Q: The target is an NlpC/P60 domain-containing protein from Mycobacteroides: MASIGNELRRVANELIARGTPFAHGGGGIEGPSRGVVDGGSPADRAGDYLKEGFDAGSLAQYVIHKVFGVKIPRTTFEQRRFGTIVAGPDAGDLVYPAAYGGGYATVFLGDGTVLAATRSGELIRTEPFTPVPTNEYVRVVNR

The starting design is an 81-residue minibinder: MREMVEEKARELIEFFFNGFEEGLIPADLVVEFFAEEAYFQLLGLIERDFPGLSEEEKKRIHREVYQEGVKELERLVEENQ

Backbone model:
């Protein structure tokens, strides 16, 4: 019987196996797409508009929609306001790591890892989940 | 109308710059984090709150305020490294 965590990891592993990159302004519920041309950010200088990928907000949109069928808002700050703060993460919750001042979100995969789209020039990857008291956890799917 | 979009950009700049100054957000990430939030939040604000503007004017205000915000945050970070 497939678990929610198994489905999240399957989606994550597919993106990683394809070498899916970070791309500022790219991606959405339909999958990876080209980054935006924004006329002066570090992402433009890194060529993100030539890449088909996700940023942190759209990665969460894609994974949550693929597994739960729910469309969450486009940016990680909007996603934080959309969801409910919870005490600890379950598979599919968003993790706002204290290490980055809550400045972006990752997706908890249920196996002690998170799926992350961190910055231009990197690929989407899993990272070990590090439970720190000042992390914030946000549940974006009612269940 | 443009002033409301500029105010939102300033709020985001303050959030990310404070995170940088407190040592929470590294210098090499803070502008990218701002850019990700600002690009779409400013666009959403314009579309929701100023639907009567032409598409041309919406794009101009979005581009100009966003780019000004990126430059301002880059300047603040550079000056405080």

What does the site look like?

A: It is mostly loops. Binder helix 2 runs through the middle, near the target's His24, Asp55 and Thr75. Helix 1 covers target Phe77, the following loop meets target Tyr100 and Arg119, and helix 3 reaches target Asp38 and Arg45. Every structure and binding effect described here is computed, not measured.

Q: Call the best design so far the template. What does Y39T+Y66L do to it?

A: This mutant is computed to be strongly unfavorable. Binder Tyr39, in helix 2, lies against target Val36 and Asp38, while Tyr66, in helix 3, hydrogen-bonds to target His24 and Asp38. Without these rings the binder cannot be placed reliably, which suggests that at least one is an anchor.

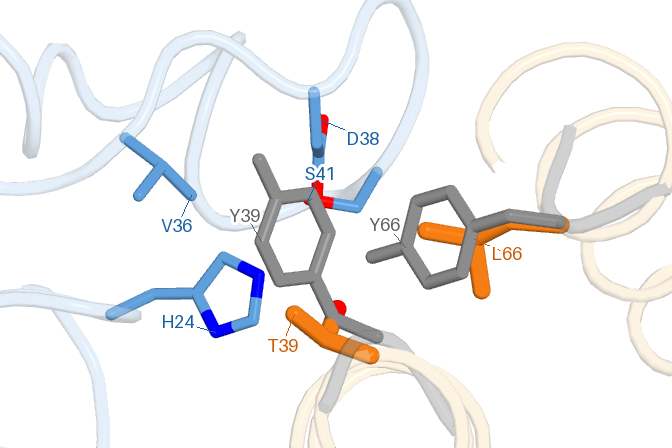
Y39T+Y66L is laid onto the earlier pose, with old side chains gray, new ones orange, and target His24, Val36, Asp38 and Ser41 blue. Only one of the repeated predictions is pictured each time, with dashes for its possible hydrogen bonds; the text goes by what most predictions agree on, which may be fewer bonds.

Q: What about E37Q, in helix 2?

A: It is superior by the score and becomes the template. Like glutamate, Gln37 hydrogen-bonds to target Thr75, Thr76 and the Phe77 backbone, though the bond to the Thr76 backbone goes. Binder Phe16, Ile25 and Gln41 gain contacts with target Gly103, Tyr100 and Thr75, respectively. A neutral amide may suit a spot so near the target's acidic Glu78.

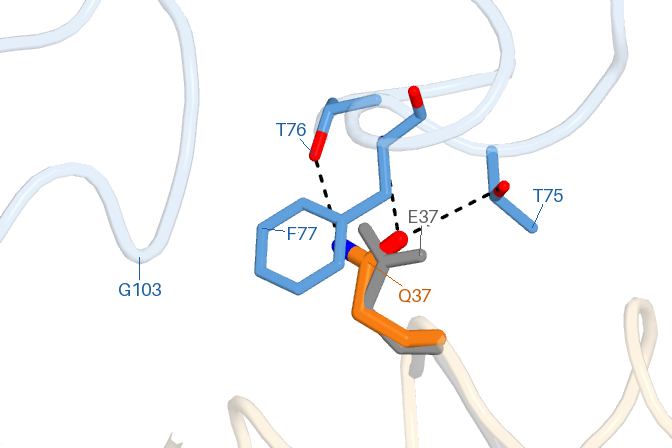
E37Q is shown with target Thr75, Thr76, Phe77 and Gly103.

Q: And F15W+F16Y, in helix 1?

A: The pair is far inferior by the score. Both phenylalanines rest against target Phe77, whereas Trp15 meets target Gly101 and Tyr16 keeps only target Gly103. Binder Gln41 also loses its contacts. Uncovering the target's aromatic ring is a plausible cost.

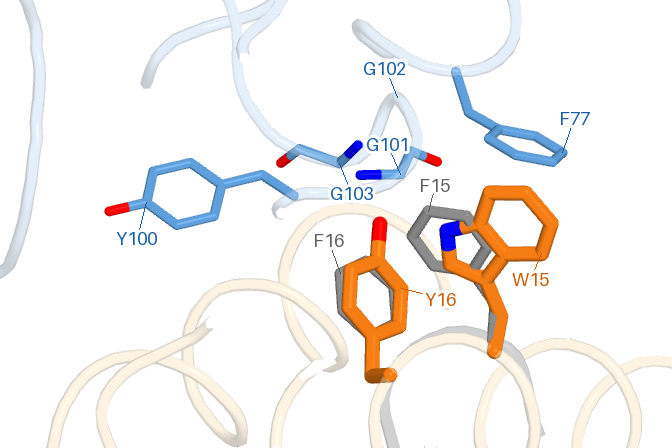
F15W+F16Y appears beside target Phe77 and the Tyr100 to Gly103 loop.

Q: How does Q37E+Y39L fare?

A: It is computed to be very unfavorable, with no dependable binding geometry. It restores the charge beside target Thr75 and Thr76 and removes the ring lying against target Val36 and Asp38. Glutamate has already proved inferior at binder position 37, so the leucine's share is unclear.

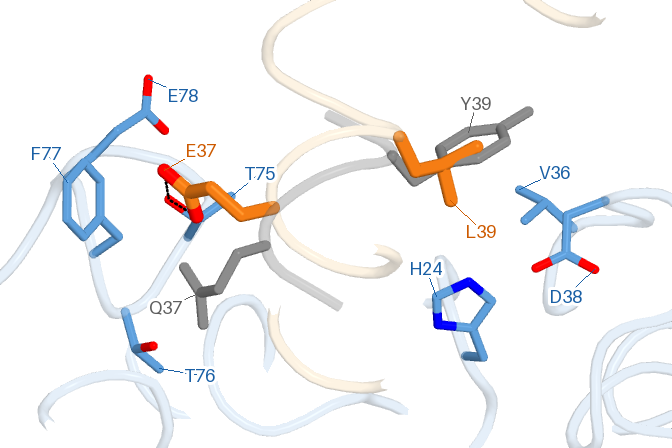
Q37E+Y39L is drawn with target His24, Val36, Asp38 and Thr75 to Glu78.

Q: What happens with L24K, in the binder's loop?

A: The score puts it far below the template, as a much inferior design. Leu24 contacts target Gly101, while lysine lies against target Ala99. Binder Gln37 gains a hydrogen bond to the target's Gly103 backbone, but binder Gln41 leaves target Thr75 and Glu78. These shifts do not clearly explain so large a drop.

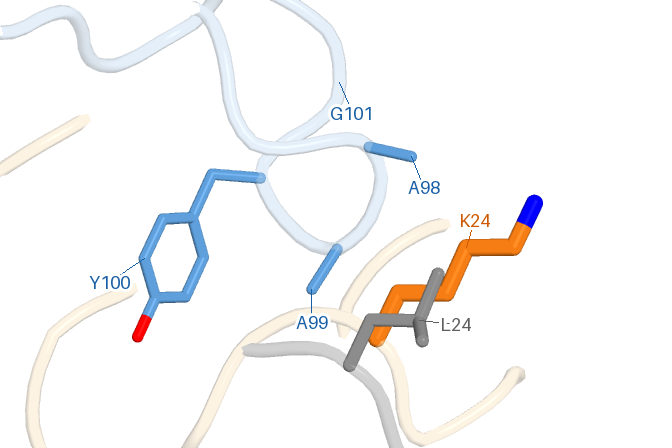
L24K is shown near target Ala98, Ala99, Tyr100 and Gly101.

Q: And P26I+L29W, in the same loop?

A: This mutant is computed to be highly unfavorable. Pro26 sits against target Tyr100, but isoleucine only grazes target Ala99. Trp29 keeps leucine's contacts with target Tyr100 and Arg119 and adds Thr118, yet binder Glu36 and Gln41 lose packing. Losing proline's rigidity or adding bulk may unsettle the neighboring helix.

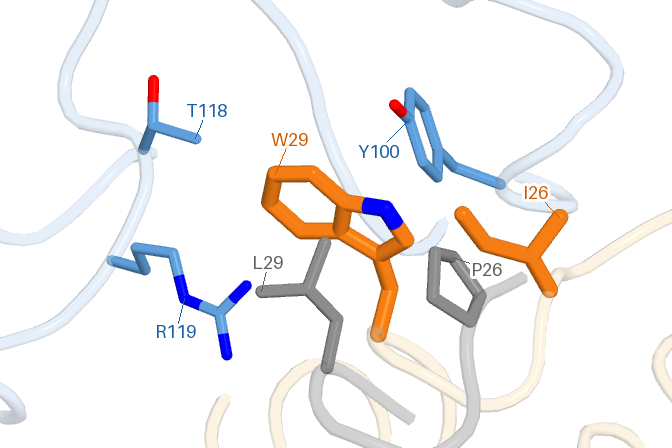
P26I+L29W appears with target Tyr100, Thr118 and Arg119.

Q: What does L12A+I25L give?

A: A far inferior design by the score, with no trustworthy placement. In the template, Leu12 of helix 1 touches target Phe77, and Ile25 of the loop touches target Tyr100. Shortening one and reshaping the other could loosen the fit around either ring.

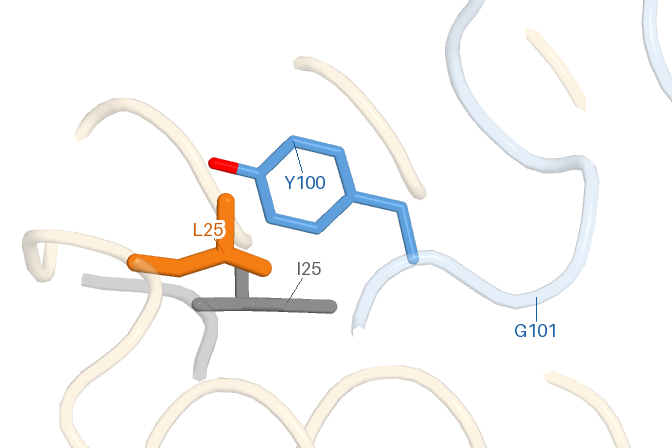
The I25L swap is shown beside target Tyr100 and Gly101.

Q: What about Q37I?

A: It is computed to be strongly unfavorable, and the binder's position becomes uncertain. Isoleucine's side chain cannot reproduce glutamine's hydrogen bonds to target Thr75, Thr76 and the Phe77 backbone, so it probably leaves those polar groups without a partner.

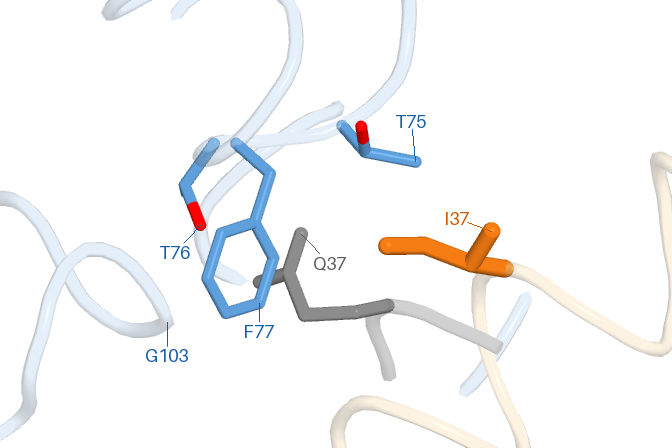
Q37I is drawn among target Thr75, Thr76, Phe77 and Gly103.

Q: And F40I, further along helix 2?

A: By the score, it is much inferior. Phe40 lies against target Gly25 and Arg74, and no convincing complex emerges with isoleucine. A flat ring can cover glycine's exposed backbone and arginine's long side chain, a span that a shorter, branched residue may not manage.

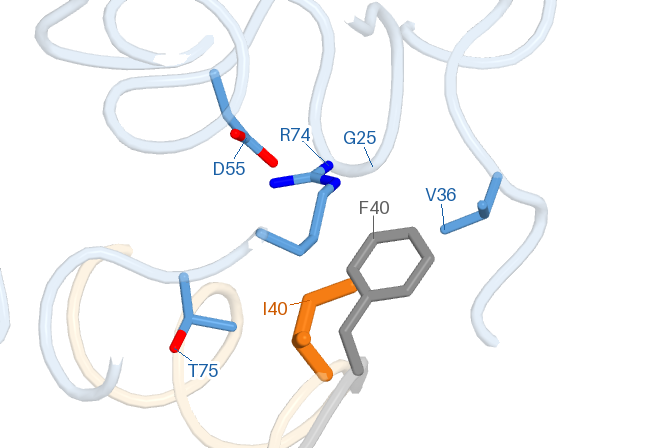
F40I appears with target Gly25, Val36, Asp55, Arg74 and Thr75.

Q: How does A35Q+Q37S, also in helix 2, compare?

A: The combination is computed to be very unfavorable. Ala35 scarcely reaches target His24 and Ser41, and glutamine adds a hydrogen bond to that serine. Ser37, however, loses the glutamine's hydrogen bonds and merely touches target Phe77, which binder Leu12 and Phe15 no longer cover. Those losses seem to outweigh the gain.

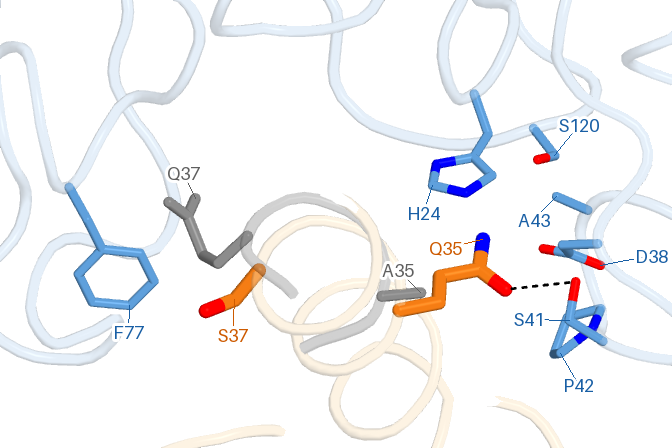
A35Q+Q37S is shown with target residues including His24, Ser41 and Phe77.

Q: What comes of F33I+Q67M?

A: It is far inferior by the score and has no reliable docked arrangement. Phe33, in helix 2, nestles among target Tyr100, Gly103 and Tyr104. Gln67, in helix 3, hydrogen-bonds to the target's Asp38 backbone. The mutant gives up both ring and amide, and either loss might be responsible.

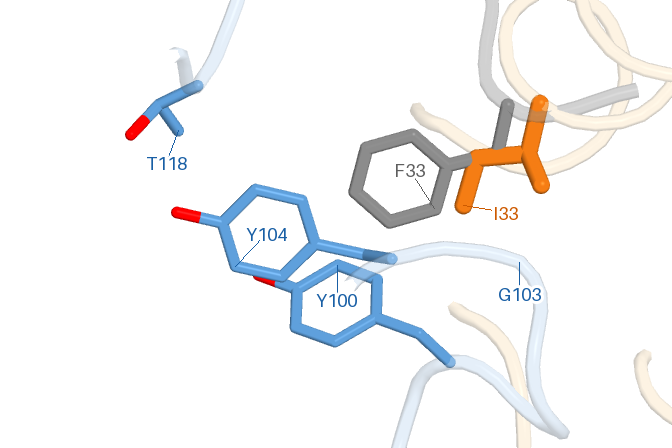
The F33I swap is drawn with target Tyr100, Gly103, Tyr104 and Thr118.

Q: And A35M+E36Q?

A: This mutant is computed to be favorable, and both swaps enter the template. Met35 reaches across target His24, Ser41, Pro42 and Ala43, where alanine makes little contact. Gln36 keeps glutamate's contact with target Phe22, settles against target Asp55, and hydrogen-bonds to the target backbone at Ala56 and Thr118. Filling a gap and removing an acid near an aspartate may both help, but their effects are not separated.

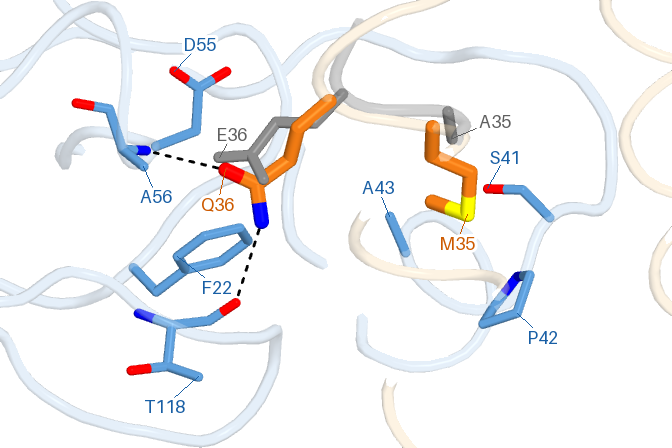
A35M+E36Q appears with target Phe22, Ser41 to Ala43, Asp55, Ala56 and Thr118.

Q: What does F16V+L29F do?

A: It comes out much inferior by the score. Phe29 adds target Tyr104 and Thr118 to leucine's contacts, but Val16 has no lasting contact where phenylalanine bridges target Phe77 and Gly103. Binder Glu32 also loses its bond to the target's Ser120 backbone. The extra loop packing apparently cannot compensate.

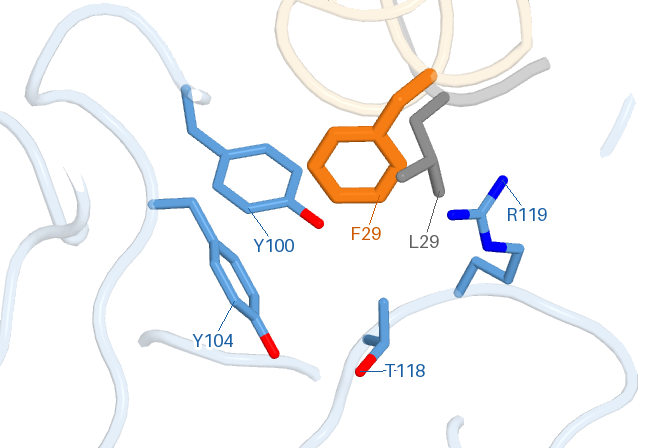
The L29F swap is shown against target Tyr100, Tyr104, Thr118 and Arg119.

Q: How about L24K+M35Y?

A: The pair is superior by the score and is carried forward as the template. Tyr35 keeps methionine's contacts, adds target Phe22 and hydrogen-bonds to the target's Ser120 backbone. Binder Asp28 gains a backbone hydrogen bond to target Arg119. Lys24 only brushes target Ala99 to Gly101, giving up leucine's firmer contact with that glycine. Since L24K alone is very unfavorable on an earlier template, tyrosine is the likelier source of the gain, though no mutant isolates it.

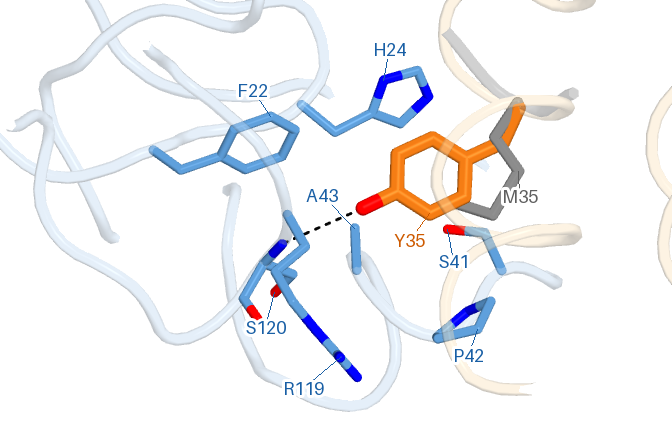
The M35Y swap is drawn with target Phe22, His24, Ser41 to Ala43, Arg119 and Ser120.

Q: What about K24H+Q36S?

A: It is computed to be highly unfavorable. His24 makes firmer contact with target Ala99, but Ser36 only skims target His24 and Thr75, losing glutamine's packing and its bonds to the target backbone. Serine is probably too short for that role.

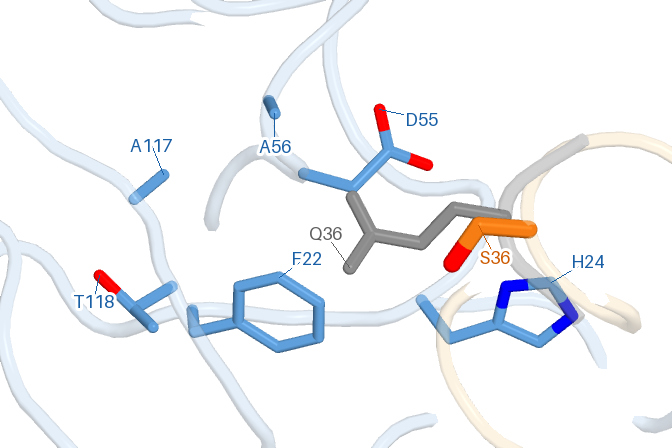
The Q36S swap appears with target Phe22, His24, Asp55, Ala56, Ala117 and Thr118.

Q: And K24M+Q36R?

A: By the score, this mutant is far inferior. Met24 rests on target Ala99. Arg36 keeps target Phe22 and the Thr118 backbone bond, but loses Ala56 and forms no salt bridge with target Asp55. Binder Asp28 also loses its salt bridge to target Arg119. A complementary charge may be of little use if the side chain does not fit.

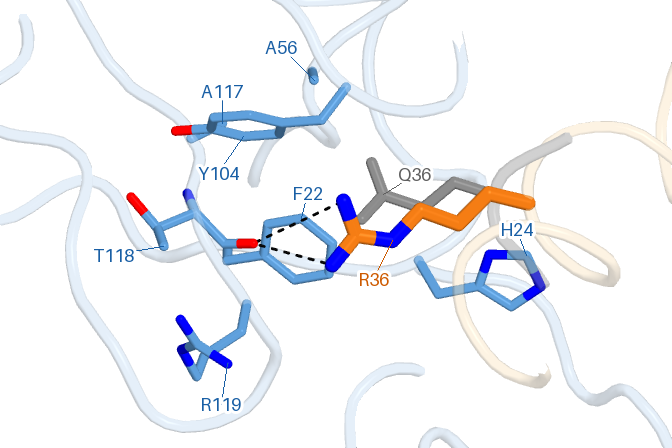
The Q36R swap is shown with target residues including Phe22, Ala56, Thr118 and Arg119.

Q: How does L12W+D28Q fare?

A: It is computed to be strongly unfavorable. Trp12 contacts target Phe77, as leucine does. Gln28 retains the backbone hydrogen bond to target Arg119 but cannot form aspartate's salt bridge. Binder Leu29, Phe33 and Tyr35 also lose some packing. The missing charge, the bulkier ring or both could be the cause.

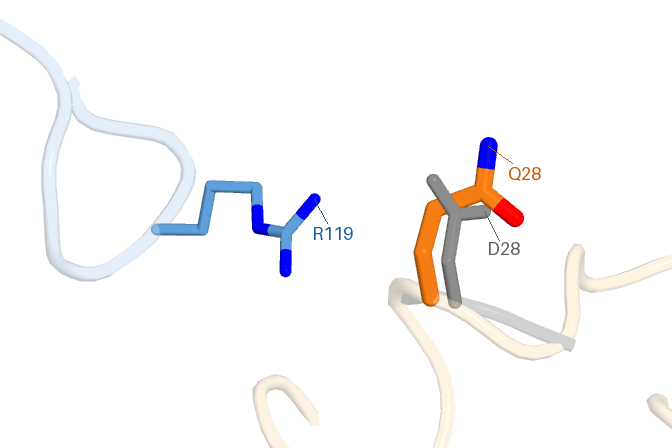
The D28Q swap is drawn beside target Arg119.

Q: What does F33A+Q36N give?

A: A much inferior result by the score. Ala33 hardly reaches target Gly103 and abandons target Tyr100, Tyr104 and Thr118. Asn36 hydrogen-bonds to target His24 instead of the Ala56 and Thr118 backbone. The mutant probably leaves a hollow, and its shorter amide may fall short of glutamine's partners.

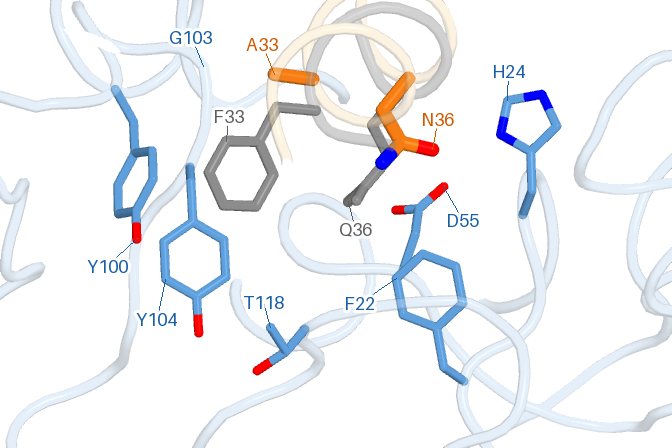
F33A+Q36N appears with target Phe22, His24, Asp55, Tyr100, Gly103, Tyr104 and Thr118.

Q: Which design is best overall?

A: The one carrying L24K+A35Y+E36Q+E37Q relative to the start. It is far superior to the starting design by the score, and its interface is predicted with confidence. Its sequence is: MREMVEEKARELIEFFFNGFEEGKIPADLVVEFFYQQAYFQLLGLIERDFPGLSEEEKKRIHREVYQEGVKELERLVEENQ

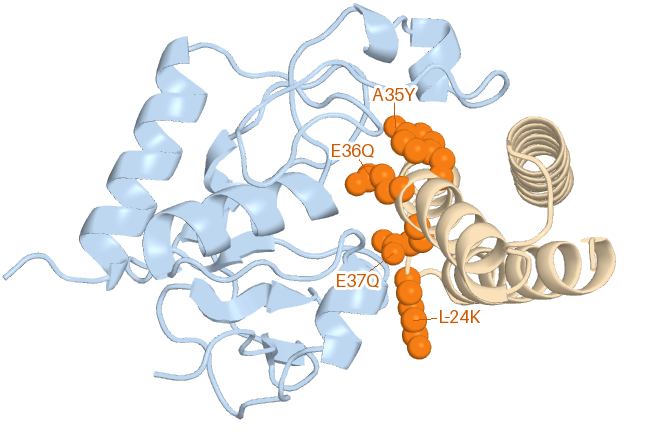
The whole final complex is shown with the target pale blue, the binder pale orange, and side chains that differ from the start as orange spheres.

Q: So what does this target want from a binder?

A: The predictions favor a helix 2 that combines aromatic rings with neutral amides. Glutamine suits binder positions 36 and 37, where it reaches target backbone groups without bringing negative charge near target Asp55 or Glu78. Binder position 35 appears to suit a large side chain, with tyrosine spanning target Phe22, His24 and Pro42. Binder Phe33, Tyr39 and Phe40 supply the surrounding rings.

Around that core, the favored designs keep binder Leu12, Phe15 and Phe16 over target Phe77, binder Pro26 and Leu29 against target Tyr100, and binder Asp28 paired with target Arg119. Binder Tyr66 and Gln67 provide hydrogen bonds to target Asp38. These positions change only in paired swaps, so their individual importance is less certain.

The predictions disfavor trading interface rings for smaller side chains, and replacing either central glutamine with a charged or shorter residue, or Gln37 with isoleucine. Mutants that enlarge binder positions 12, 15, 16 or 29 also fare poorly, so added bulk seems best placed where a small side chain leaves room.